Editing a nanobody against RsfS

The target is the ribosomal silencing factor RsfS from Bacillota.

Target sequence: MKETIDAQVKGILETLYDKKALNILAIPVGDKTVLADWFIVCSGRATPQVKALCDELEDKAAGFGLTLRRREGYAEARWIVLDYGDILVHIFHPEERQYYNMEHLWDTDNGTIRYSEQRDAELR

Starting nanobody, numbered sequentially along the chain: QVQLVESGGGLVQAGGSLRLSCAVSGRTSGGLAVGWFRQAPGKEREFVAGILPGSGRTYVADSAKGRFTISRDNAKNSVYLQMDSLKPEDTALYYCAAINPLLFYLRGNEKVVDYWGQGTQVTVSS

Predicted complex (target, then binder):
Amino acid sequence: MKETIDAQVKGILETLYDKKALNILAIPVGDKTVLADWFIVCSGRATPQVKALCDELEDKAAGFGLTLRRREGYAEARWIVLDYGDILVHIFHPEERQYYNMEHLWDTDNGTIRYSEQRDAELR
Amino acid sequence: QVQLVESGGGLVQAGGSLRLSCAVSGRTSGGLAVGWFRQAPGKEREFVAGILPGSGRTYVADSAKGRFTISRDNAKNSVYLQMDSLKPEDTALYYCAAINPLLFYLRGNEKVVDYWGQGTQVTVSS
């Protein structure tokens, strides 16, 4: 059975959260570009965690019905991109991420899922 | 609201050098990746070189590797393409391009480009 894109996004978000990724966002971009439907953005605390997040997601991706087209940035682990076609996953080192104004470059007020905030609010 | 203004194109003999400049202005332009594409007669527009915001990491297409260098001067909000050892096959219309950094890894696809410059002609004679 093929997973829907919403279920695939949820699977990615949960994988990242369970692996302790920081500041997880899912940004619907299908109305802004023909190149993808979703950007998923997160951070690791340091380069080893950035790599570990990438490794964990790659291990789980087939279970969501995702096929990796391309991976970039793994060796330096300051900005890893995982291209699953309709979903692009960005895993940042925090120092690299601070240079980008995500809300201004993309309309994050419209349909963006601020997943870390949602899940953190569910905890005691 | 980003504007890109190229300069520095012209006629040069094979083996020569040329430096293209791209002045980048407009709101939020500092957060964009900047690249150069070129279009030779009868061919599709192709990626030549690009530079990321923040880290300043550079990428150069295989056809230009070792001969072209991209750099940025943040104080002047300008990006430069230094082209050395020019060949007749480098003859093309060269475009400065601004790219959302979240799409930059797809840089081989011109659809990633949010803003184009007007283009500047580079002609390399034998």

Every structure and outcome here is a computed prediction, and none comes from an experiment.

Round 1. In the prediction, G54S renders the binder far less sticky toward the target than the starting design. The binder's Gly54, in CDR2, only grazes the target's Tyr99, and with serine there the model cannot place the nanobody reliably. Glycine allows backbone angles that other residues resist, so the loop may be strained, but the contacts don't establish a cause. The starting design stays.

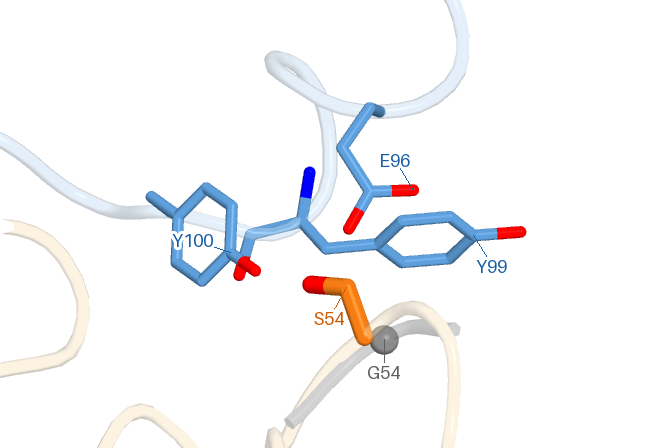
G54S laid onto the earlier pose near target Glu96, Tyr99 and Tyr100, with the old side chain gray, the new one orange and target residues blue. The close-ups each come from a single predicted structure, whose polar contacts are dashed; the text counts only contacts that most of the models share.

Round 2. The L102I variant is predicted to bind the target much worse. Leu102 in CDR3 nestles against the target's Phe39, His90, Phe92, Met102 and Trp106, and its backbone hydrogen-bonds to His90. The variant has no convincing binding mode. Isoleucine is just as greasy but branches closer to the backbone, so this pocket seems to select for shape as well as hydrophobicity. Leu102 stays.

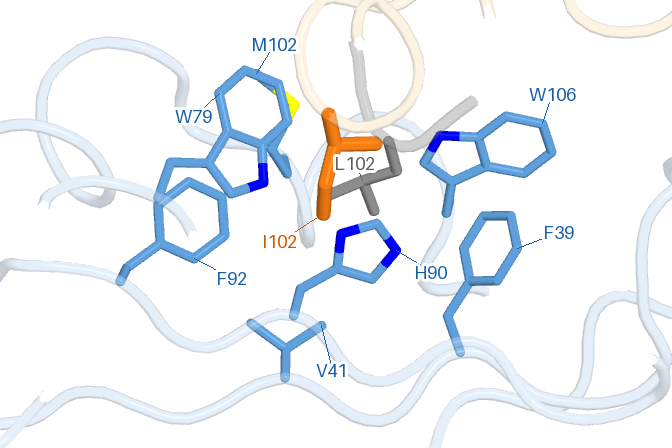
L102I among target Phe39, His90, Phe92, Met102 and Trp106.

Round 3. Per the model, T28L, P101I and L103T together probably impair recognition of the target severely. Beforehand, the binder's Thr28 in CDR1 brushes the target's Leu105, Pro101 in CDR3 rests on that same leucine, and Leu103 lies against the target's Leu35, Phe39 and Trp106. Afterward, no dependable pose remains. Losing proline's rigidity or putting a small polar threonine on a greasy patch could each hurt, but the blame can't be divided. All three edits are dropped.

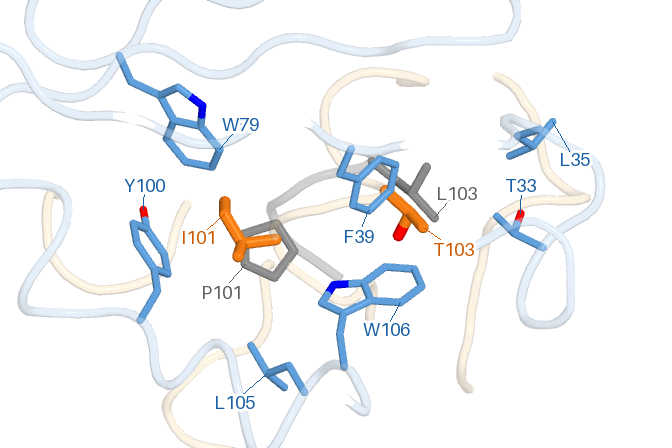
L103T and P101I laid onto the earlier pose near target Leu35, Phe39, Leu105 and Trp106.

Round 4. Combining L52D, R57L and L106I makes the modelled binder far less sticky. In CDR2, Leu52 leans on the target's Trp79 and Arg57 forms a salt bridge with its Glu76, while Leu106 in CDR3 only skims the target's Leu35, Asp83 and Leu88. The variant's placement is uncertain. Aspartate is a poor partner for a tryptophan face and leucine cannot make a salt bridge, though neither edit is tested alone. The starting design is still the best design so far.

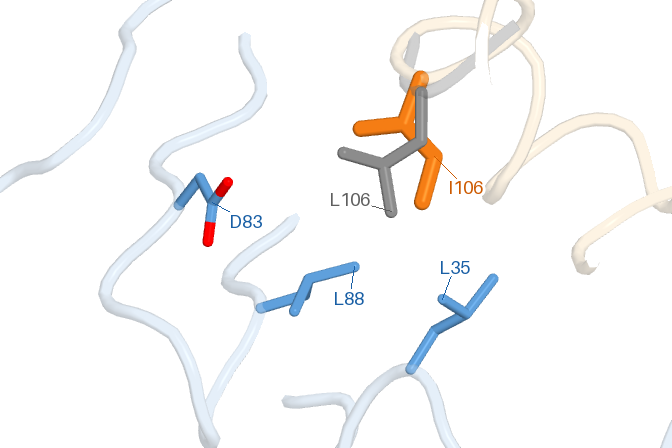
L106I laid onto the earlier pose near target Leu35, Asp83 and Leu88.

Round 5. The variant with G31D, G54S and L106Y is predicted to bind the target better. The binder's Tyr106 now sits against the target's Leu35 and Leu88, which leucine hardly reached. Ser54 hydrogen-bonds to the target's Glu96 and Tyr100 and rests on Tyr99. Asp31 in CDR1 makes only glancing contact with the target's Tyr99, His104 and Leu105, where glycine brushed just Leu105.

CDR3 also resettles. Its Asn100 trades a hydrogen bond to the target's Trp106 for one to the Leu105 backbone, and its Tyr105 gains packing on the target's Arg70. Leu102 loses its backbone bond to His90, and Leu103 leaves Leu35. No single edit gets the credit here, and since G54S alone fared badly in round 1, serine's effect appears to depend on its company. All three edits carry forward.

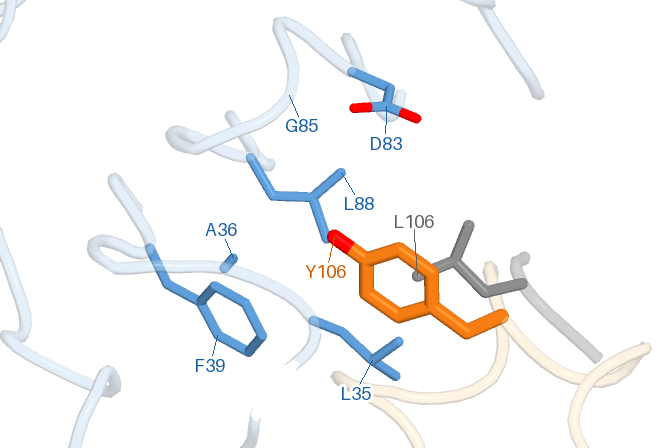
L106Y beside target Leu35, Phe39, Asp83 and Leu88.

Round 6. According to the model, S55R, L102A and Y105I together probably do serious harm to recognition. In the best design so far, Ser55 in CDR2 just reaches the target's Glu96, and Leu102 fills its hydrophobic pocket. The binder's Tyr105 spreads over the target's Arg70, Glu72, Val81, Asp83 and Leu88 and hydrogen-bonds to Asp83. The variant finds no settled position. Alanine would leave the pocket largely empty, and isoleucine has neither ring nor hydroxyl, so either could contribute, as could the bulky arginine. None is kept.

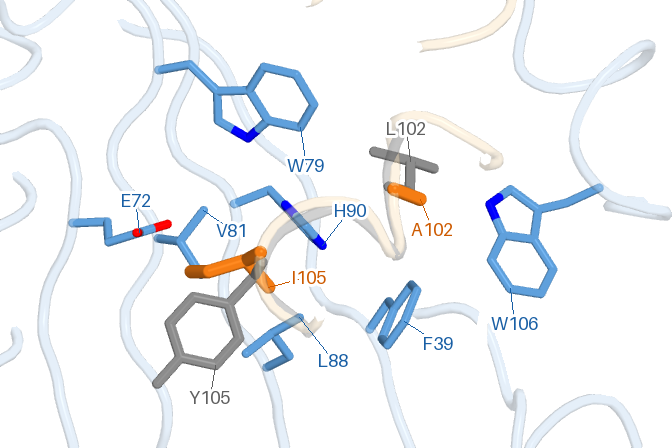
Y105I and L102A laid onto the earlier pose near target Phe39, Glu72, Val81, His90 and Trp106.

Round 7. K111E renders the binder stickier toward the target in the prediction. Lys111 in CDR3 touched the target's Leu35 in the starting design but by now has no lasting contact, and glutamate makes none either. The only contact change is that the binder's Ser54 loses its hydrogen bond to the target's Tyr100. The charge reversal might act through the loop's conformation, but the contacts don't explain the gain. Glu111 carries forward.

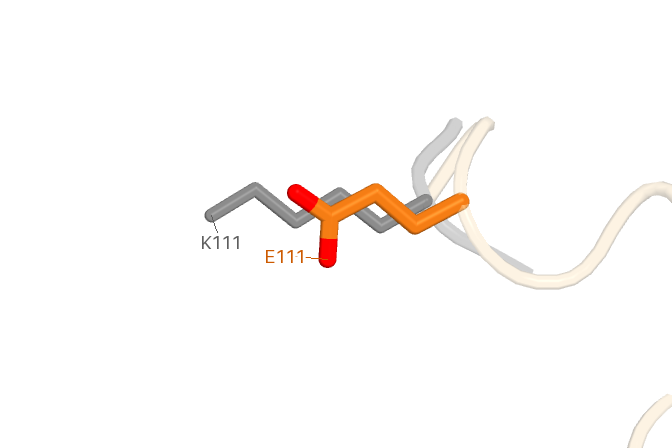
K111E, with no target residue close enough to be drawn.

Round 8. The Y105E variant is expected to bind the target much worse. The binder's Tyr105 covers the strand residues Arg70, Glu72, Val81, Asp83 and Leu88 on the target, and with glutamate there the model loses confidence in the complex. The likely reason is that the edit removes a broad ring from Val81 and Leu88 while putting a negative charge near Glu72 and Asp83, tyrosine's hydrogen-bond partner. Tyr105 stays.

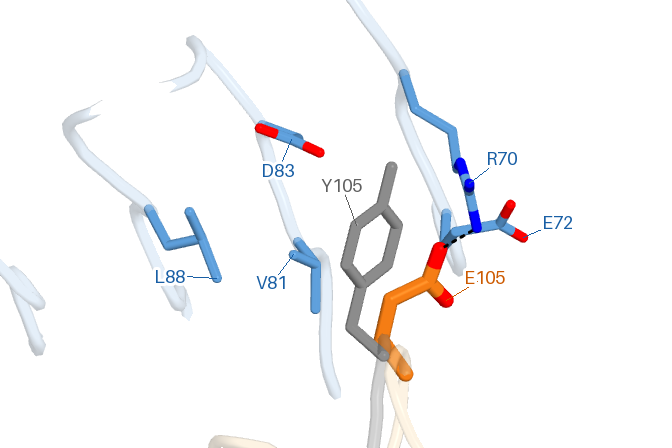
Y105E among target Arg70, Glu72, Val81, Asp83 and Leu88.

Round 9. Per the model, P53V probably impairs recognition badly. Pro53 in CDR2 lies against the ring of the target's Tyr100, and the valine variant yields no trustworthy pose. Valine is similar in size and also nonpolar, which suggests that what matters is proline's hold on the backbone or the fit of its ring against an aromatic face. Pro53 stays.

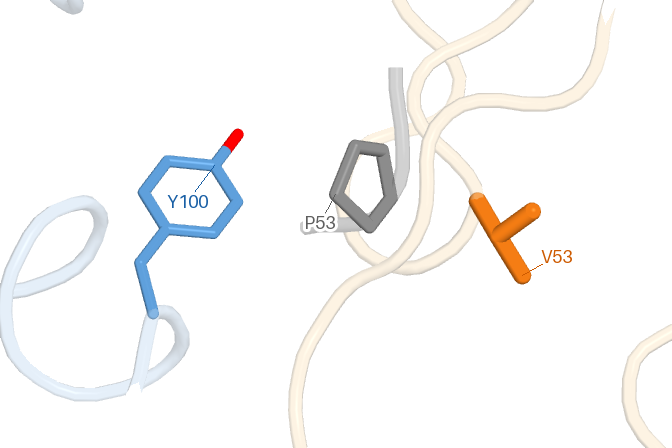
P53V laid onto the earlier pose beside target Tyr100.

Round 10. G30W makes the modelled binder stickier. Gly30 in CDR1 has no consistent contact with the target, whereas Trp30 makes a backbone hydrogen bond to the target's Tyr99. Over in CDR2, Pro53 gains packing on Tyr99, and Ser54 gains hydrogen bonding to Glu96 and Tyr100. The indole itself shows no packing on the target, so the benefit may come from steadying CDR1 and the neighboring CDR2. Trp30 joins the best design so far.

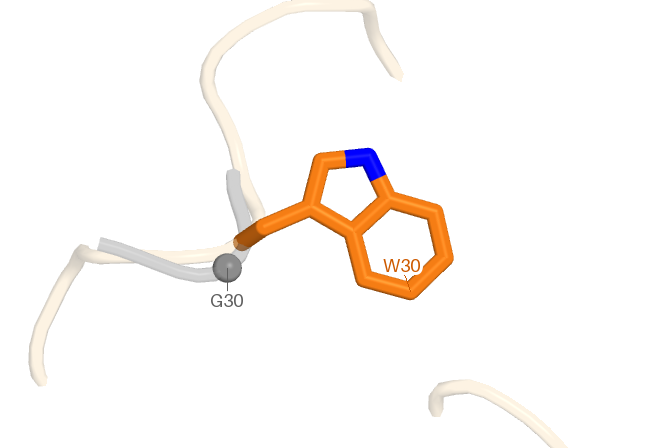
G30W, with no target residue near enough to be drawn.

Round 11. The variant with S54Y, Y106G and N109A is predicted to bind far worse. The binder's Ser54 had been tucked against the target's Tyr99 and Tyr100, hydrogen-bonding to Glu96 and Tyr100. In CDR3, Tyr106 had covered the target's Leu35, Phe39 and Leu88, and Asn109 had only grazed Leu35. No reliable placement survives. Tyrosine may be too big for serine's niche, and glycine strips away the packing at 106, but these effects can't be separated. The edits are discarded.

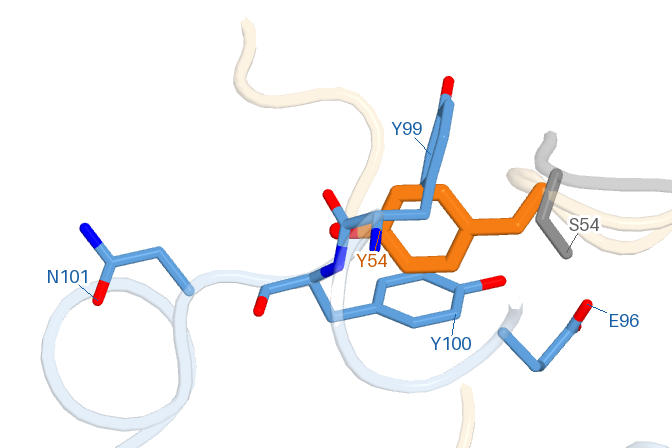
S54Y laid onto the earlier pose near target Glu96, Tyr99, Tyr100 and Asn101.

Round 12. By the model's estimate, L52Y, Y105S and R107K together probably weaken recognition sharply. Before the edits, the binder's Leu52 rests on the target's Trp79 and Tyr105 spans its usual strand patch. Arg107 in CDR3 forms a salt bridge with the target's Glu72, despite lying near the like-charged Arg70. The variant has no well-defined pose. Serine keeps a hydroxyl but lacks tyrosine's reach and surface, which fits the other losses at 105, though the two accompanying edits could matter too. Nothing carries forward.

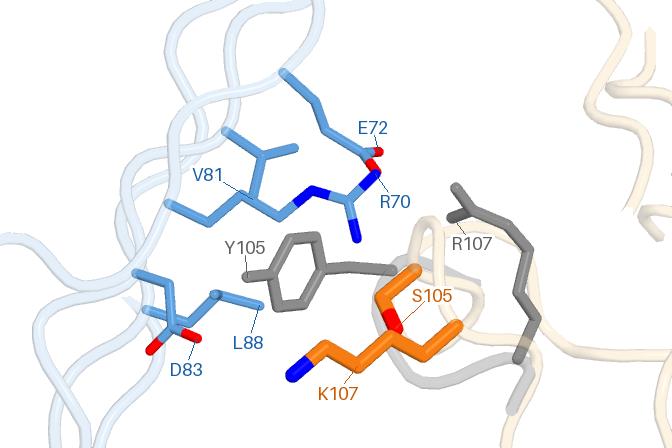
Y105S and R107K laid onto the earlier pose near target Arg70, Glu72, Val81, Asp83 and Leu88.

Round 13. Y59K renders the binder far less sticky in the prediction. Tyr59 in CDR2 makes only slight contact with the target's Glu72, yet the lysine variant cannot be placed with confidence. So light a contact doesn't explain so large a drop. The ring may support the binder's own loops, or lysine may add unwelcome positive charge near the target's Arg70. Tyr59 stays.

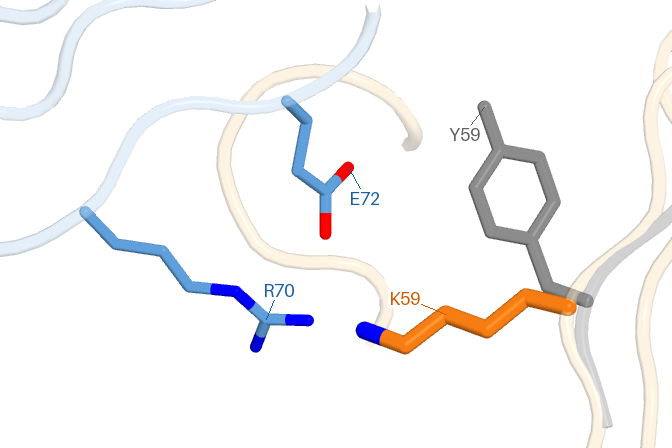
Y59K laid onto the earlier pose near target Arg70 and Glu72.

Round 14. The R107N variant is predicted to bind the target much worse. Asparagine is short and neutral, so it cannot keep the salt bridge from the binder's Arg107 to the target's Glu72, and no credible pose emerges. That bridge appears to be worth more than any relief from repulsion by the target's Arg70. Arg107 stays.

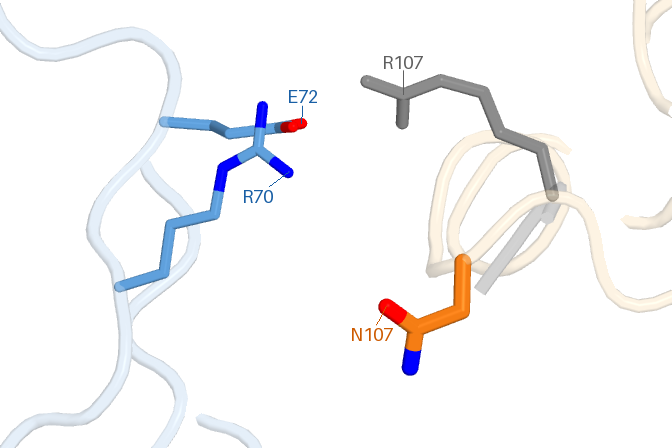
R107N laid onto the earlier pose near target Arg70 and Glu72.

Round 15. Per the model, Y106L probably impairs recognition substantially. The binder still finds a pose, but the restored leucine touches only the target's Leu35, where tyrosine also reached Phe39 and Leu88. The binder's Leu103 and Val112 pick up contact with Leu35, but Trp30 loses its backbone bond to the target's Tyr99, Pro53 comes off Tyr99, and Ser54 no longer packs on Tyr100. This reversal isolates one edit from round 5 and shows that Tyr106 matters in the current design, perhaps because its larger ring helps seat the whole nanobody. Tyr106 stays.

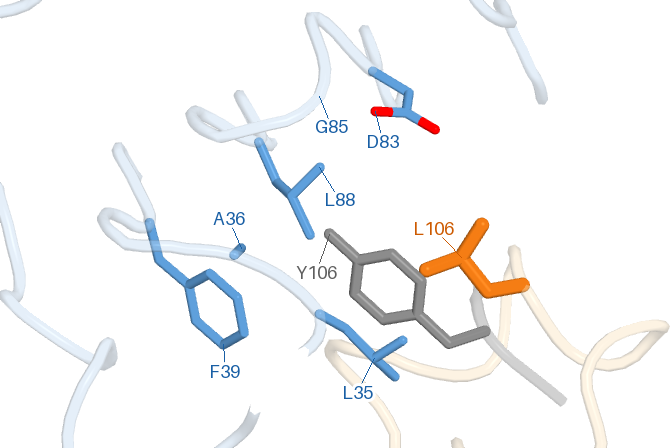
Y106L beside target Leu35, Phe39, Asp83 and Leu88.

The overall best is the round 10 design, which carries G30W, G31D, G54S, L106Y and K111E. It is predicted to bind far better than the starting nanobody, and its interface is modelled with confidence.

Final sequence: QVQLVESGGGLVQAGGSLRLSCAVSGRTSWDLAVGWFRQAPGKEREFVAGILPSSGRTYVADSAKGRFTISRDNAKNSVYLQMDSLKPEDTALYYCAAINPLLFYYRGNEEVVDYWGQGTQVTVSS

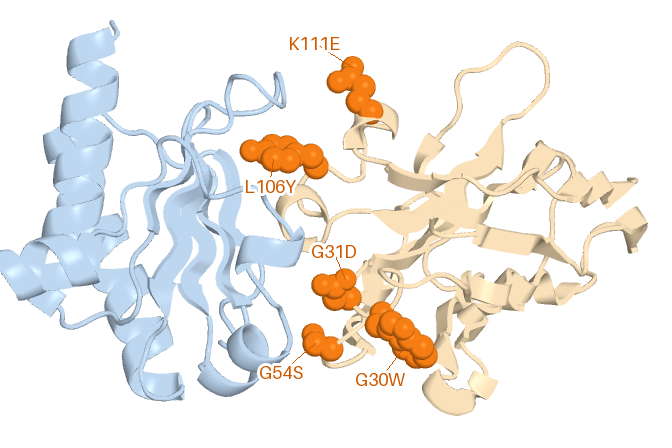
The whole final complex, with the target pale blue, the binder pale orange and the side chains that differ from the start as orange spheres.

Against this target, the predictions favor a CDR3 with well-fitted nonpolar and aromatic side chains. The binder's Leu102 belongs in the pocket formed by the target's Phe39, His90, Met102, Leu105 and Trp106, flanked by Pro101 and Leu103. Tyrosine at binder position 105 covers the target's Val81 and Leu88 while hydrogen-bonding to Asp83, and tyrosine at 106 spans Leu35, Phe39 and Leu88. Arginines at binder positions 107 and 57 pair with the target's Glu72 and Glu76, although only 107 is tested alone.

In CDR2, the predictions favor Leu52 on the target's Trp79, with Pro53 and a small, hydrogen-bonding Ser54 against the Glu96, Tyr99 and Tyr100 patch, bearing in mind that serine helps only as part of a combination. They also favor Trp30 and Glu111, whose benefits seem largely indirect. They argue against beta-branched swaps at 53 or 102, an acid at 105, a smaller side chain at 106, losing the charge at 107, and treating a lightly touching residue such as Tyr59 as free to change.